# Reading a minibinder interface on a Legionella protein

A phenylalanine sits among serines in a loop near the target's N-terminus, a large aromatic ring in small, polar company. The target is a substrate of the Dot/Icm secretion system of Legionella, and our binder is a helical minibinder of 81 residues.

Target sequence: MPASFSSFSINKKEAFTTQKEILEKYGVAINDQGELVGMCRPMTNAYLNLILKGEKPKKYLADARRFLADSIERENRDLEASKLGETDIEHAAFKENNIPHTDLTIPKVHLTEATVTGLLEKNKHLLITYPQEKAAHEIYLGRVRDSRCRFFDANIRGGEKKGQCAELIHQVVEAMKSQYAKEDKPFGVGMG

Starting binder: MRSFRERLARLKRIIRERDRRHPGAKSPLRRSIEGLTDLYEVSRSRVFVRILKRLLRRNGVNLTEEQTRRFMERDAREVFA

Computed backbone of the complex, before any changes:
């Protein structure tokens, strides 16, 4: 008797690990070629949406099933909207919550801690999209309070990290530099 | 037109054949059916019904959207016992 059905029949809570591990475990987000599709944009926007609605992201990341369901529904909605016309799907969480936001394109050479610090001085929430070798990657960086920040990246274990803003800004900038595409392409920031 | 019960029986046979190729593990097809059903249960979003319908069609089982929804709500946990 296959054990897989007994696991299937149980609605077990499961913490978010990484998008790769979760997408593989659930066998979802598979394109017509049978390949797993990266979900960083919809997951990052799902994360910010929880913050903007006053929810605690940690609660939802402790039950990855709900977080993944919201992310996949967002991807489907965003793709349909894109087919019907131009829409800002990269920063959808701001629009969905009627939060004014500014979009900025920043040259690669200006990817520095000073730049990111300056953006967070004027804005509470940053949705950052930058080119990697195979595809763009989207992450979130935002201020909880004065010196405390939070960071979400679908590719790090647990997805969320909280800490001192200076330290998190340093980590984000170094990670972006190390994973950035070779091409001299700018990165984008949605700020609100 | 085939009955819903006959189509479920066909699906069960397909899954058993796929599982024989993966002893001790879930086939990719079974994993996807279970995952989509679990996500549908928590969200009730028609998105997962449509994704599952497309997956099943690709694997030789044609259900309507409503039949797929019924499968996800009533039958998935029992069909593969």
């Amino acid at each position: 008797m296959p054990a897989s059905f007994s696991s299937f029949s149980i609605n077990k809570k499961e913490a978010f690990t990484t998008q790769k591990e979760i997408l593989e475990k659930y066998g979802v987000a598979i394109n017509d070629q049978g390949e797993l599709v990266g979900m960083c944009r919809p997951m990052t926007n799902a994360y910010l949406n929880l913050i903007l609605k006053g929810e605690k992201p940690k609660k939802y990341l402790a039950d990855a099933r709900r977080f993944l369901a919201d992310s996949i529904e967002r991807e489907n909605r965003d793709l349909e909207a894109s087919k019907l016309g131009e829409t800002d799907i990269e920063h959808a969480a701001f629009k969905e919550n009627n939060i004014p936001h500014t979009d900025l394109t920043i040259p690669k050479v200006h990817l520095t801690e000073a730049t990111v610090t300056g953006l967070l001085e004027k804005n509470k929430h940053l949705l950052i999209t930058y080119p990697q070798e195979k595809a763009a990657h989207e992450i979130y960086l935002g201020r909880v309070r004065d010196s405390r920040c939070r960071f979400f990246d679908a590719n790090i274990r647990g997805g969320e990290k909280k800490g001192q803003c200076a330290e998190l800004i340093h980590q984000v900038v170094e990670a972006m530099k190390s994973q950035y595409a070779k091409e001299d392409k700018p990165f984008g920031v949605g700020m609100g | 037109m085939r009955s819903f019960r006959e189509r479920l029986a066909r699906l069960k046979r397909i899954i058993r054949e796929r599982d024989r190729r993966h002893p001790g593990a879930k086939s990719p097809l079974r994993r996807s059916i279970e995952g989509l059903t679990d996500l549908y249960e928590v969200s009730r979003s028609r998105v997962f019904v449509r994704i599952l319908k497309r997956l099943l069609r690709r694997n030789g089982v044609n259900l309507t959207e409503e039949q797929t929804r019924r499968f996800m709500e009533r039958d998935a946990r029992e069909v593969f016992a």

That phenylalanine is target F8, and binder E34, T37, A76 and R77 start out against it. The binder's second helix also lies across target Y26, V28 and R65, while its third meets target A69, I72 and N76.

All structures and outcomes here come from computation, not experiment. Each round makes substitutions in the reference, the best design so far, and is judged against it.

## Round 1: S45→Q and F48→I

Binder S45, in a loop, hydrogen-bonds to target E73, and F48, in helix 3, rests on target A69 and I72. Should we expect S45→Q with F48→I to enhance affinity or reduce it?

The pair is expected to reduce it, so the reference stands. Q45 keeps the hydrogen bond and reaches target A69, but I48 only grazes I72, and binder L39 loses A69. Isoleucine probably cannot cover the surface that the ring did.

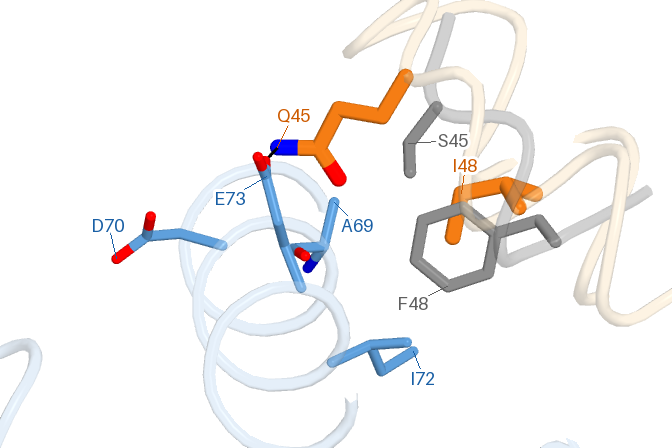
S45→Q and F48→I beside target A69, I72 and E73, with old side chains gray, new ones orange and target residues blue. Dashes in these pictures mark polar contacts in a single prediction; some don't hold up in repeat predictions, and the text doesn't count them.

## Round 2: E34→L and F48→R

Binder E34, in helix 2, lies against target F8, while F48 covers target A69 and I72. Does E34→L with F48→R impair binding?

Yes, predicted binding is severely impaired. No reliable pose emerges, so there are no contacts to read, though a charged arginine seems ill suited to that nonpolar patch.

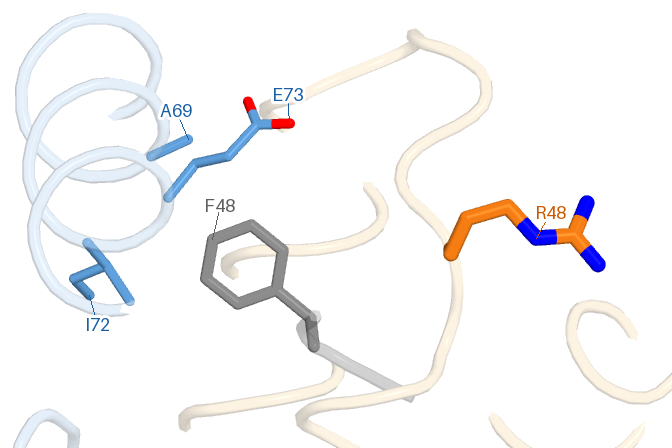
F48→R laid onto the reference pose, near target A69, I72 and E73.

## Round 3: F48→I and R54→Y

In binder helix 3, F48 sits on target A69 and I72, while R54 has no steady partner. Does a variant with F48→I and R54→Y bind more tightly than the reference?

No, modelled binding is far weaker. Y54 hydrogen-bonds to the backbone of target N31 and D32, but I48 keeps only I72 and the pose shifts. Binder T37 and A76 leave target F8, and L39 leaves target V28. The new contacts apparently cannot repay those losses.

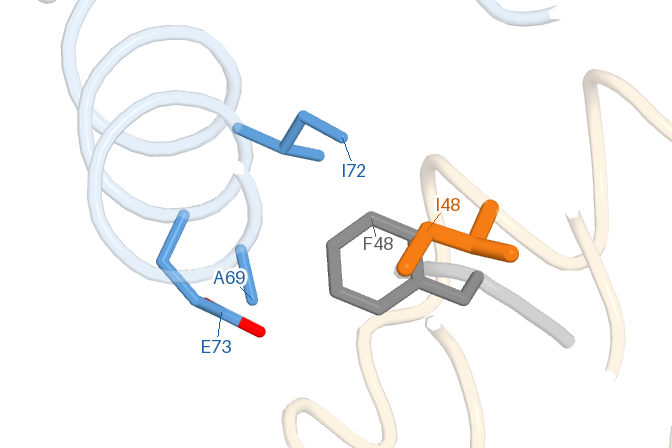
F48→I beside target A69, I72 and E73.

## Round 4: K26→N and E34→P

Binder K26, in a loop, brushes target S7, and E34 leans on target F8. Is K26→N with E34→P worth making?

Probably not, as binding is predicted to fall steeply. The binder cannot be placed with confidence. Proline lacks the backbone hydrogen that a helix uses and may disturb helix 2, although neither substitution is tested alone.

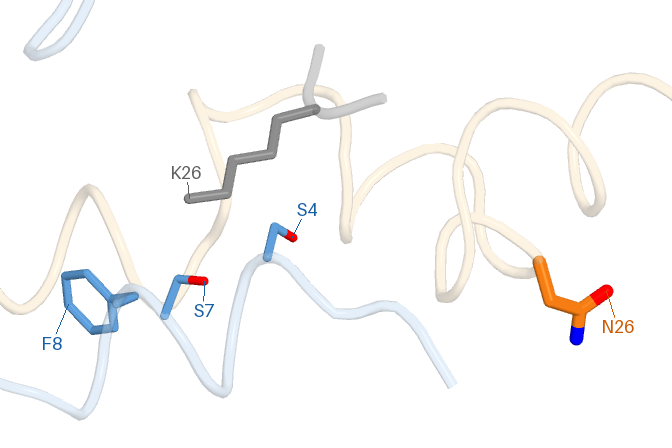
K26→N laid onto the reference pose, near target S4, S7 and F8.

## Round 5: D38→I and F80→L

Binder D38, in helix 2, touches target Y26 and forms a salt bridge with target R65. F80, in binder helix 4, makes no lasting contact. How should we rate D38→I with F80→L?

Beneficial, most likely: predicted binding improves, and this variant becomes the reference. I38 gives up the salt bridge but lies against target F8, Y26 and R65. L80 also reaches F8, as binder A76 lets go of it. Better nonpolar packing around that ring may explain the gain, and either substitution could supply it.

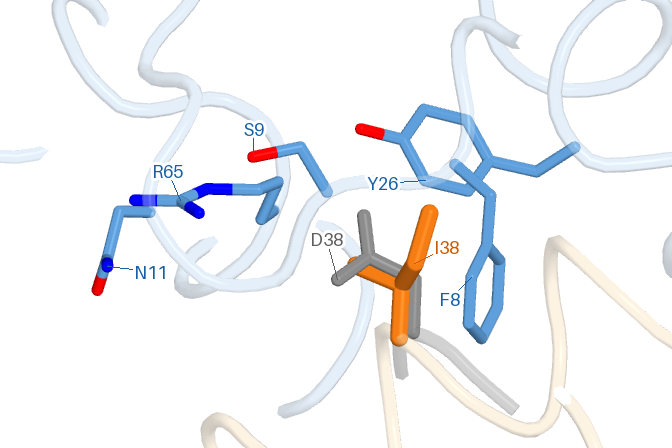
D38→I among target F8, N11, Y26 and R65.

## Round 6: R31→K and I38→S

Binder R31, in helix 2, skims target E24, Y26 and G27, and the new I38 contacts target F8, Y26 and R65. Would you estimate that R31→K with I38→S improves, impairs or maintains binding?

It likely improves it, by a large computed margin, and both substitutions join L80 in the new reference. S38 hydrogen-bonds to target N11 and R65 while still touching Y26, whereas K31 makes only glancing contacts. Binder E34 slips off target F8, and F48 off target E73. A small hydroxyl that satisfies polar neighbours is a plausible cause, but a contribution from K31 cannot be excluded.

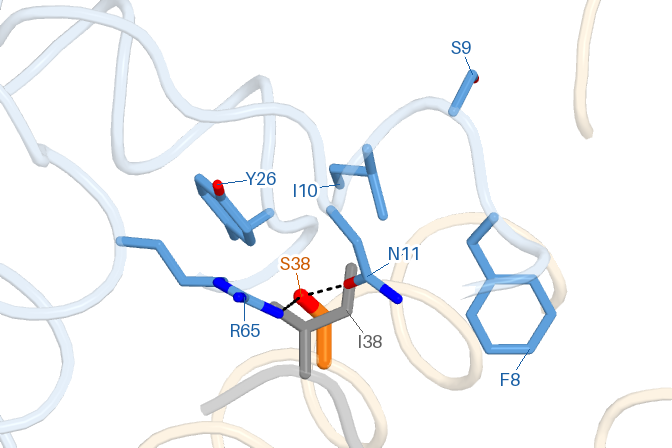
I38→S among target F8, N11, Y26 and R65.

## Round 7: F48→L and R58→L

Binder F48 still covers target A69 and I72, and R58, further along helix 3, forms a salt bridge with target D32. Is F48→L with R58→L expected to raise affinity or lower it?

It is expected to lower it greatly. L58 loses target D32, L48 holds only I72, and binder L39 comes off A69. Binder E41 gains a salt bridge with target R65, but that seems too little to offset a helix 3 loosened at both ends.

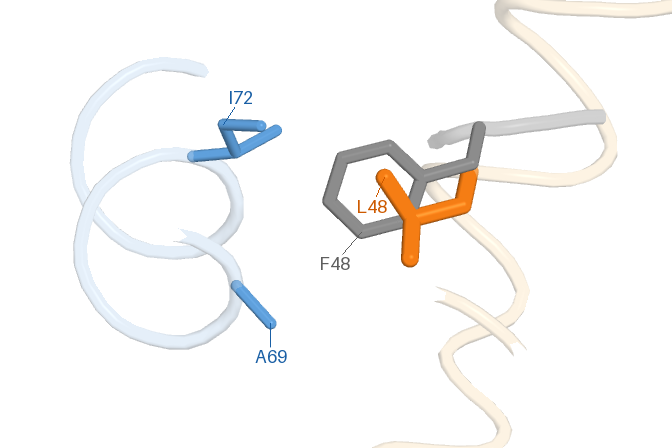
F48→L beside target A69 and I72.

## Round 8: G35→L and L36→R

In binder helix 2, G35 lies just within reach of target I10 and Y26, and L36 rests on target V28. Do G35→L and L36→R harm binding?

Yes, the predicted harm is large, and no trustworthy pose is found. Leucine may not fit where glycine sat, and arginine may be a poor partner for a valine, but both ideas are conjecture.

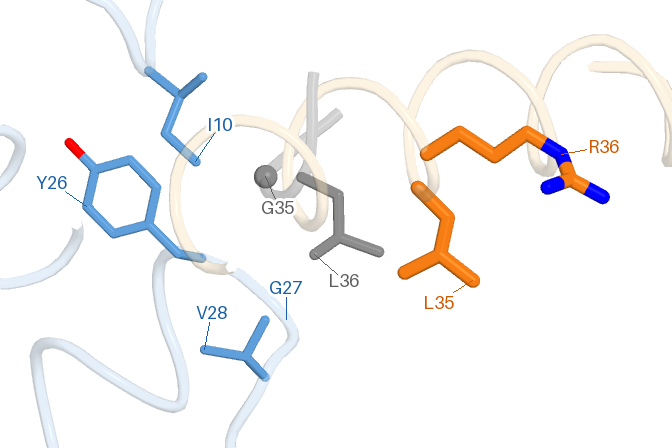
G35→L and L36→R laid onto the reference pose, near target I10, Y26, G27 and V28.

## Round 9: V42→Q and R77→M

Binder V42, in helix 2, meets target R65 and R66, with a backbone hydrogen bond to the latter. R77, in helix 4, hydrogen-bonds to target S7. Do V42→Q and R77→M give tighter binding than the reference?

No, binding is predicted to be weaker. Q42 stays against both arginines and M77 contacts target S7 and F8, but the old hydrogen bonds vanish, as does the one from binder S45 to target E73. These losses may outweigh the added packing and a new backbone hydrogen bond between binder S38 and target R65.

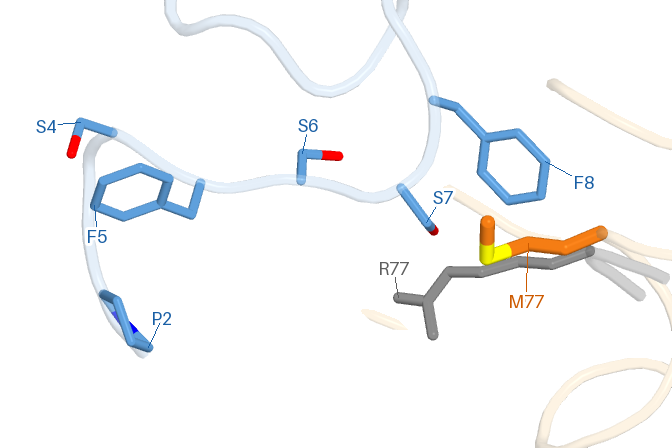
R77→M beside the target loop, including S4, S7 and F8.

## Round 10: T37→I and S38→A

Binder T37, in helix 2, sits against target F8, and its neighbour S38 hydrogen-bonds to target N11 and R65. Is there anything to gain from T37→I with S38→A?

Probably not, since a drop in binding is predicted. I37 hardly reaches F8, and A38 touches target I10 and Y26 without hydrogen-bonding. The missing hydroxyl is a reasonable suspect, alongside the poorer contact with F8.

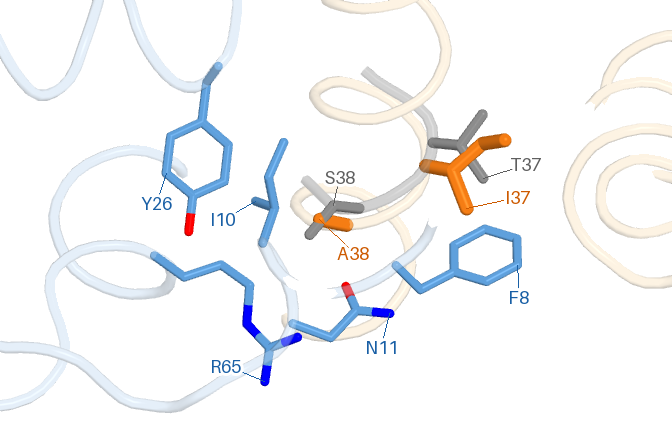
T37→I and S38→A among target F8, I10, N11, Y26 and R65.

## Round 11: S38→A and R77→P

Binder S38 bonds to target N11 and R65, and R77 to target S7. What rating would you give S38→A with R77→P?

Harmful, most likely, with weaker computed binding. A38 only brushes its neighbours, and P77 touches target S4 instead of S7. Lost hydrogen bonds probably matter at both positions, and proline may also strain helix 4.

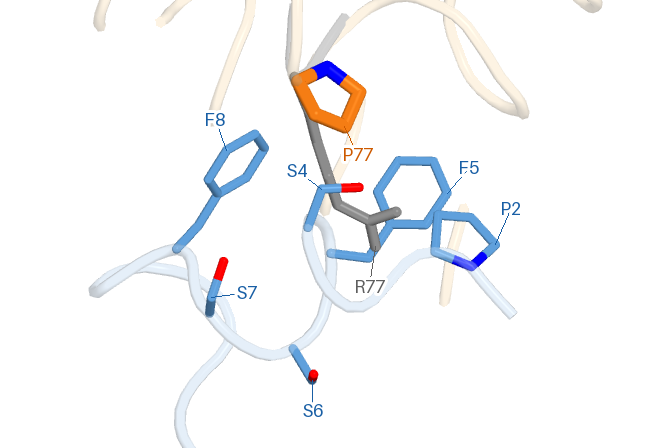
R77→P beside the target loop, including S4, S7 and F8.

## Round 12: V42→W and R77→L

Binder V42 lies on target R65 and R66, while R77 holds target S7. Will V42→W with R77→L improve, impair or maintain binding?

The prediction is that it impairs binding badly. W42 extends to target A69 but loses the backbone hydrogen bond to R66, and L77 trades target S7 for S4. Binder S38 also leaves target Y26, and the salt bridge from R58 to target D32 breaks. The bulky indole may be prising the surfaces apart, though its effect cannot be separated from that of L77.

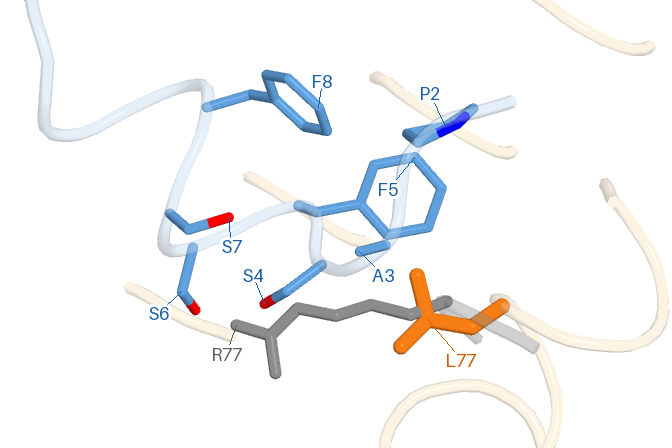
R77→L beside the target loop, including P2, S4, S7 and F8.

## Round 13: L36→P and S38→A

Binder L36 contacts target V28, and S38 links target N11 and R65. Would L36→P with S38→A be affinity-enhancing or affinity-reducing?

It is expected to be strongly reducing, and the binder finds no dependable placement. Other variants with A38 keep a pose, which points to the proline disrupting helix 2.

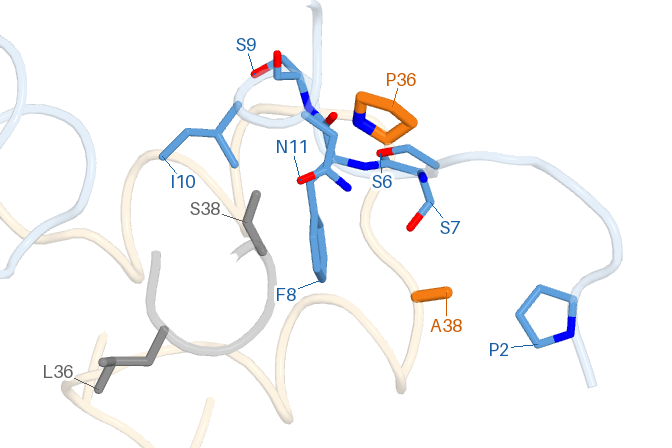
L36→P and S38→A laid onto the reference pose, with target S7, F8, I10 and N11.

## Round 14: K31→R and S38→A

Binder K31 lightly touches target E24 through G27, and S38 hydrogen-bonds to target N11 and R65. Does K31→R with S38→A weaken binding?

Yes, modelled binding is much weaker. R31 settles on target K25 and G27, but A38 makes only faint contacts, and binder R58 loses its salt bridge to target D32. Alanine at 38 has now fared worse with several different partners, which suggests, without isolating it, that the serine hydroxyl matters.

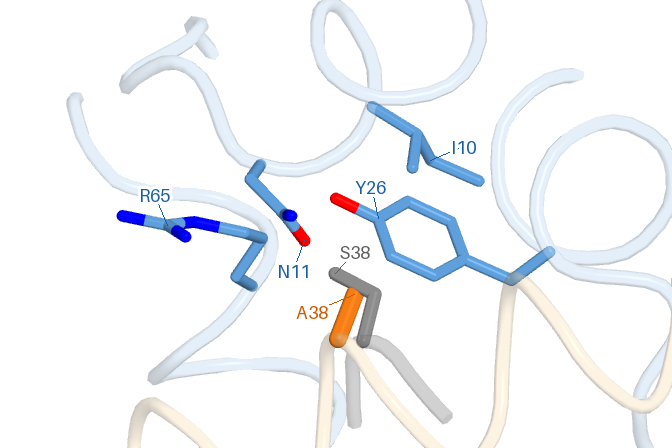
S38→A among target I10, N11, Y26 and R65.

## Round 15: F48→I and R54→K

Binder F48 spans target A69 and I72, and in this reference R54 forms a salt bridge with target D32. Does the variant with F48→I and R54→K hold the target more tightly?

No, its predicted hold is far weaker. I48 reaches only I72 and K54 has no stable partner, although binder E34 regains target F8 and E41 pairs with target R65. The ring is probably missed again, and lysine, despite its charge, may lack the reach of arginine.

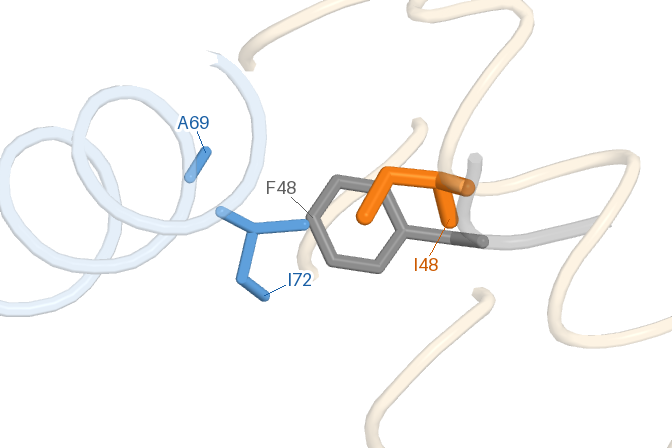
F48→I beside target A69 and I72.

## Round 16: L39→Y and R58→P

Binder L39, in helix 2, nestles among target Y26, R65, L68 and A69, while R58 pairs with target D32. Is L39→Y with R58→P worthwhile?

Probably not, because a large loss of binding is predicted. With no credible pose, we can only suppose that tyrosine crowds the pocket, or that proline distorts helix 3 while removing the salt bridge.

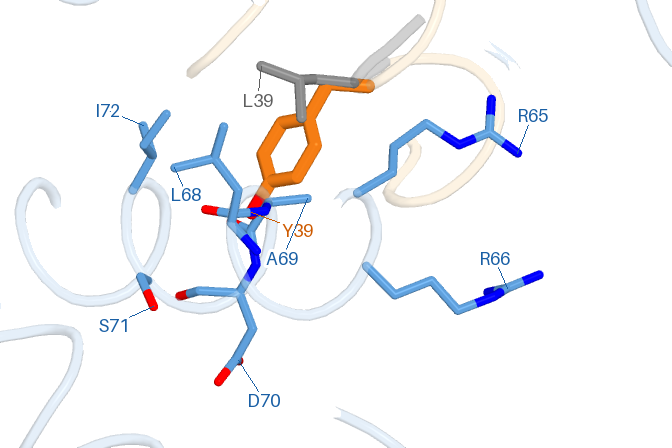
L39→Y laid onto the reference pose, near target R65, L68, A69 and I72.

## What this target wants from a binder

The best design is the one from round 6, predicted to bind far better than the start and modelled with a confident interface. Its net substitutions are R31→K, D38→S and F80→L.

Final binder: MRSFRERLARLKRIIRERDRRHPGAKSPLRKSIEGLTSLYEVSRSRVFVRILKRLLRRNGVNLTEEQTRRFMERDAREVLA

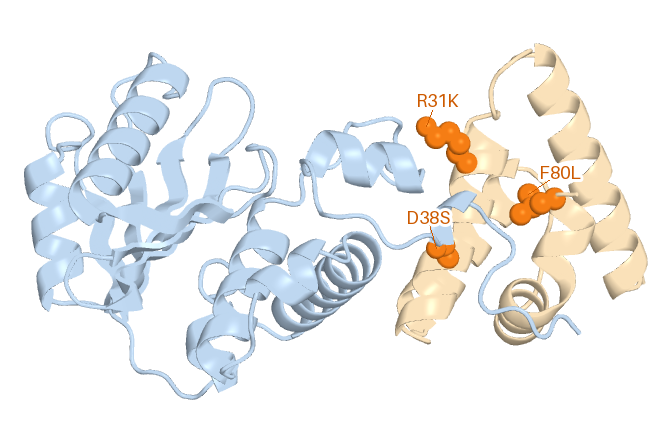
The final complex, with the target pale blue, the binder pale orange and side chains that differ from the start as orange spheres.

Because substitutions always come in pairs here, the preference at any one position is an inference. Along binder helix 2, the predictions favor a small hydrogen-bonding side chain at 38, facing target N11 and R65. Around it they favor moderately sized aliphatic residues: L36 on target V28, L39 among target Y26, L68 and A69, and V42 against target R65 and R66.

In helix 3, they favor phenylalanine at 48, covering both target A69 and I72, and arginines at 54 and 58 to pair with target D32. The target's N-terminal loop appears best served by binder R77 bonding to S7, with T37 and L80 against F8.

The predictions argue against proline in these helices, bulkier residues at 35, 39 or 42, arginine at 36 or 48, an aliphatic replacement for the ring at 48, and giving up the hydroxyl at 38.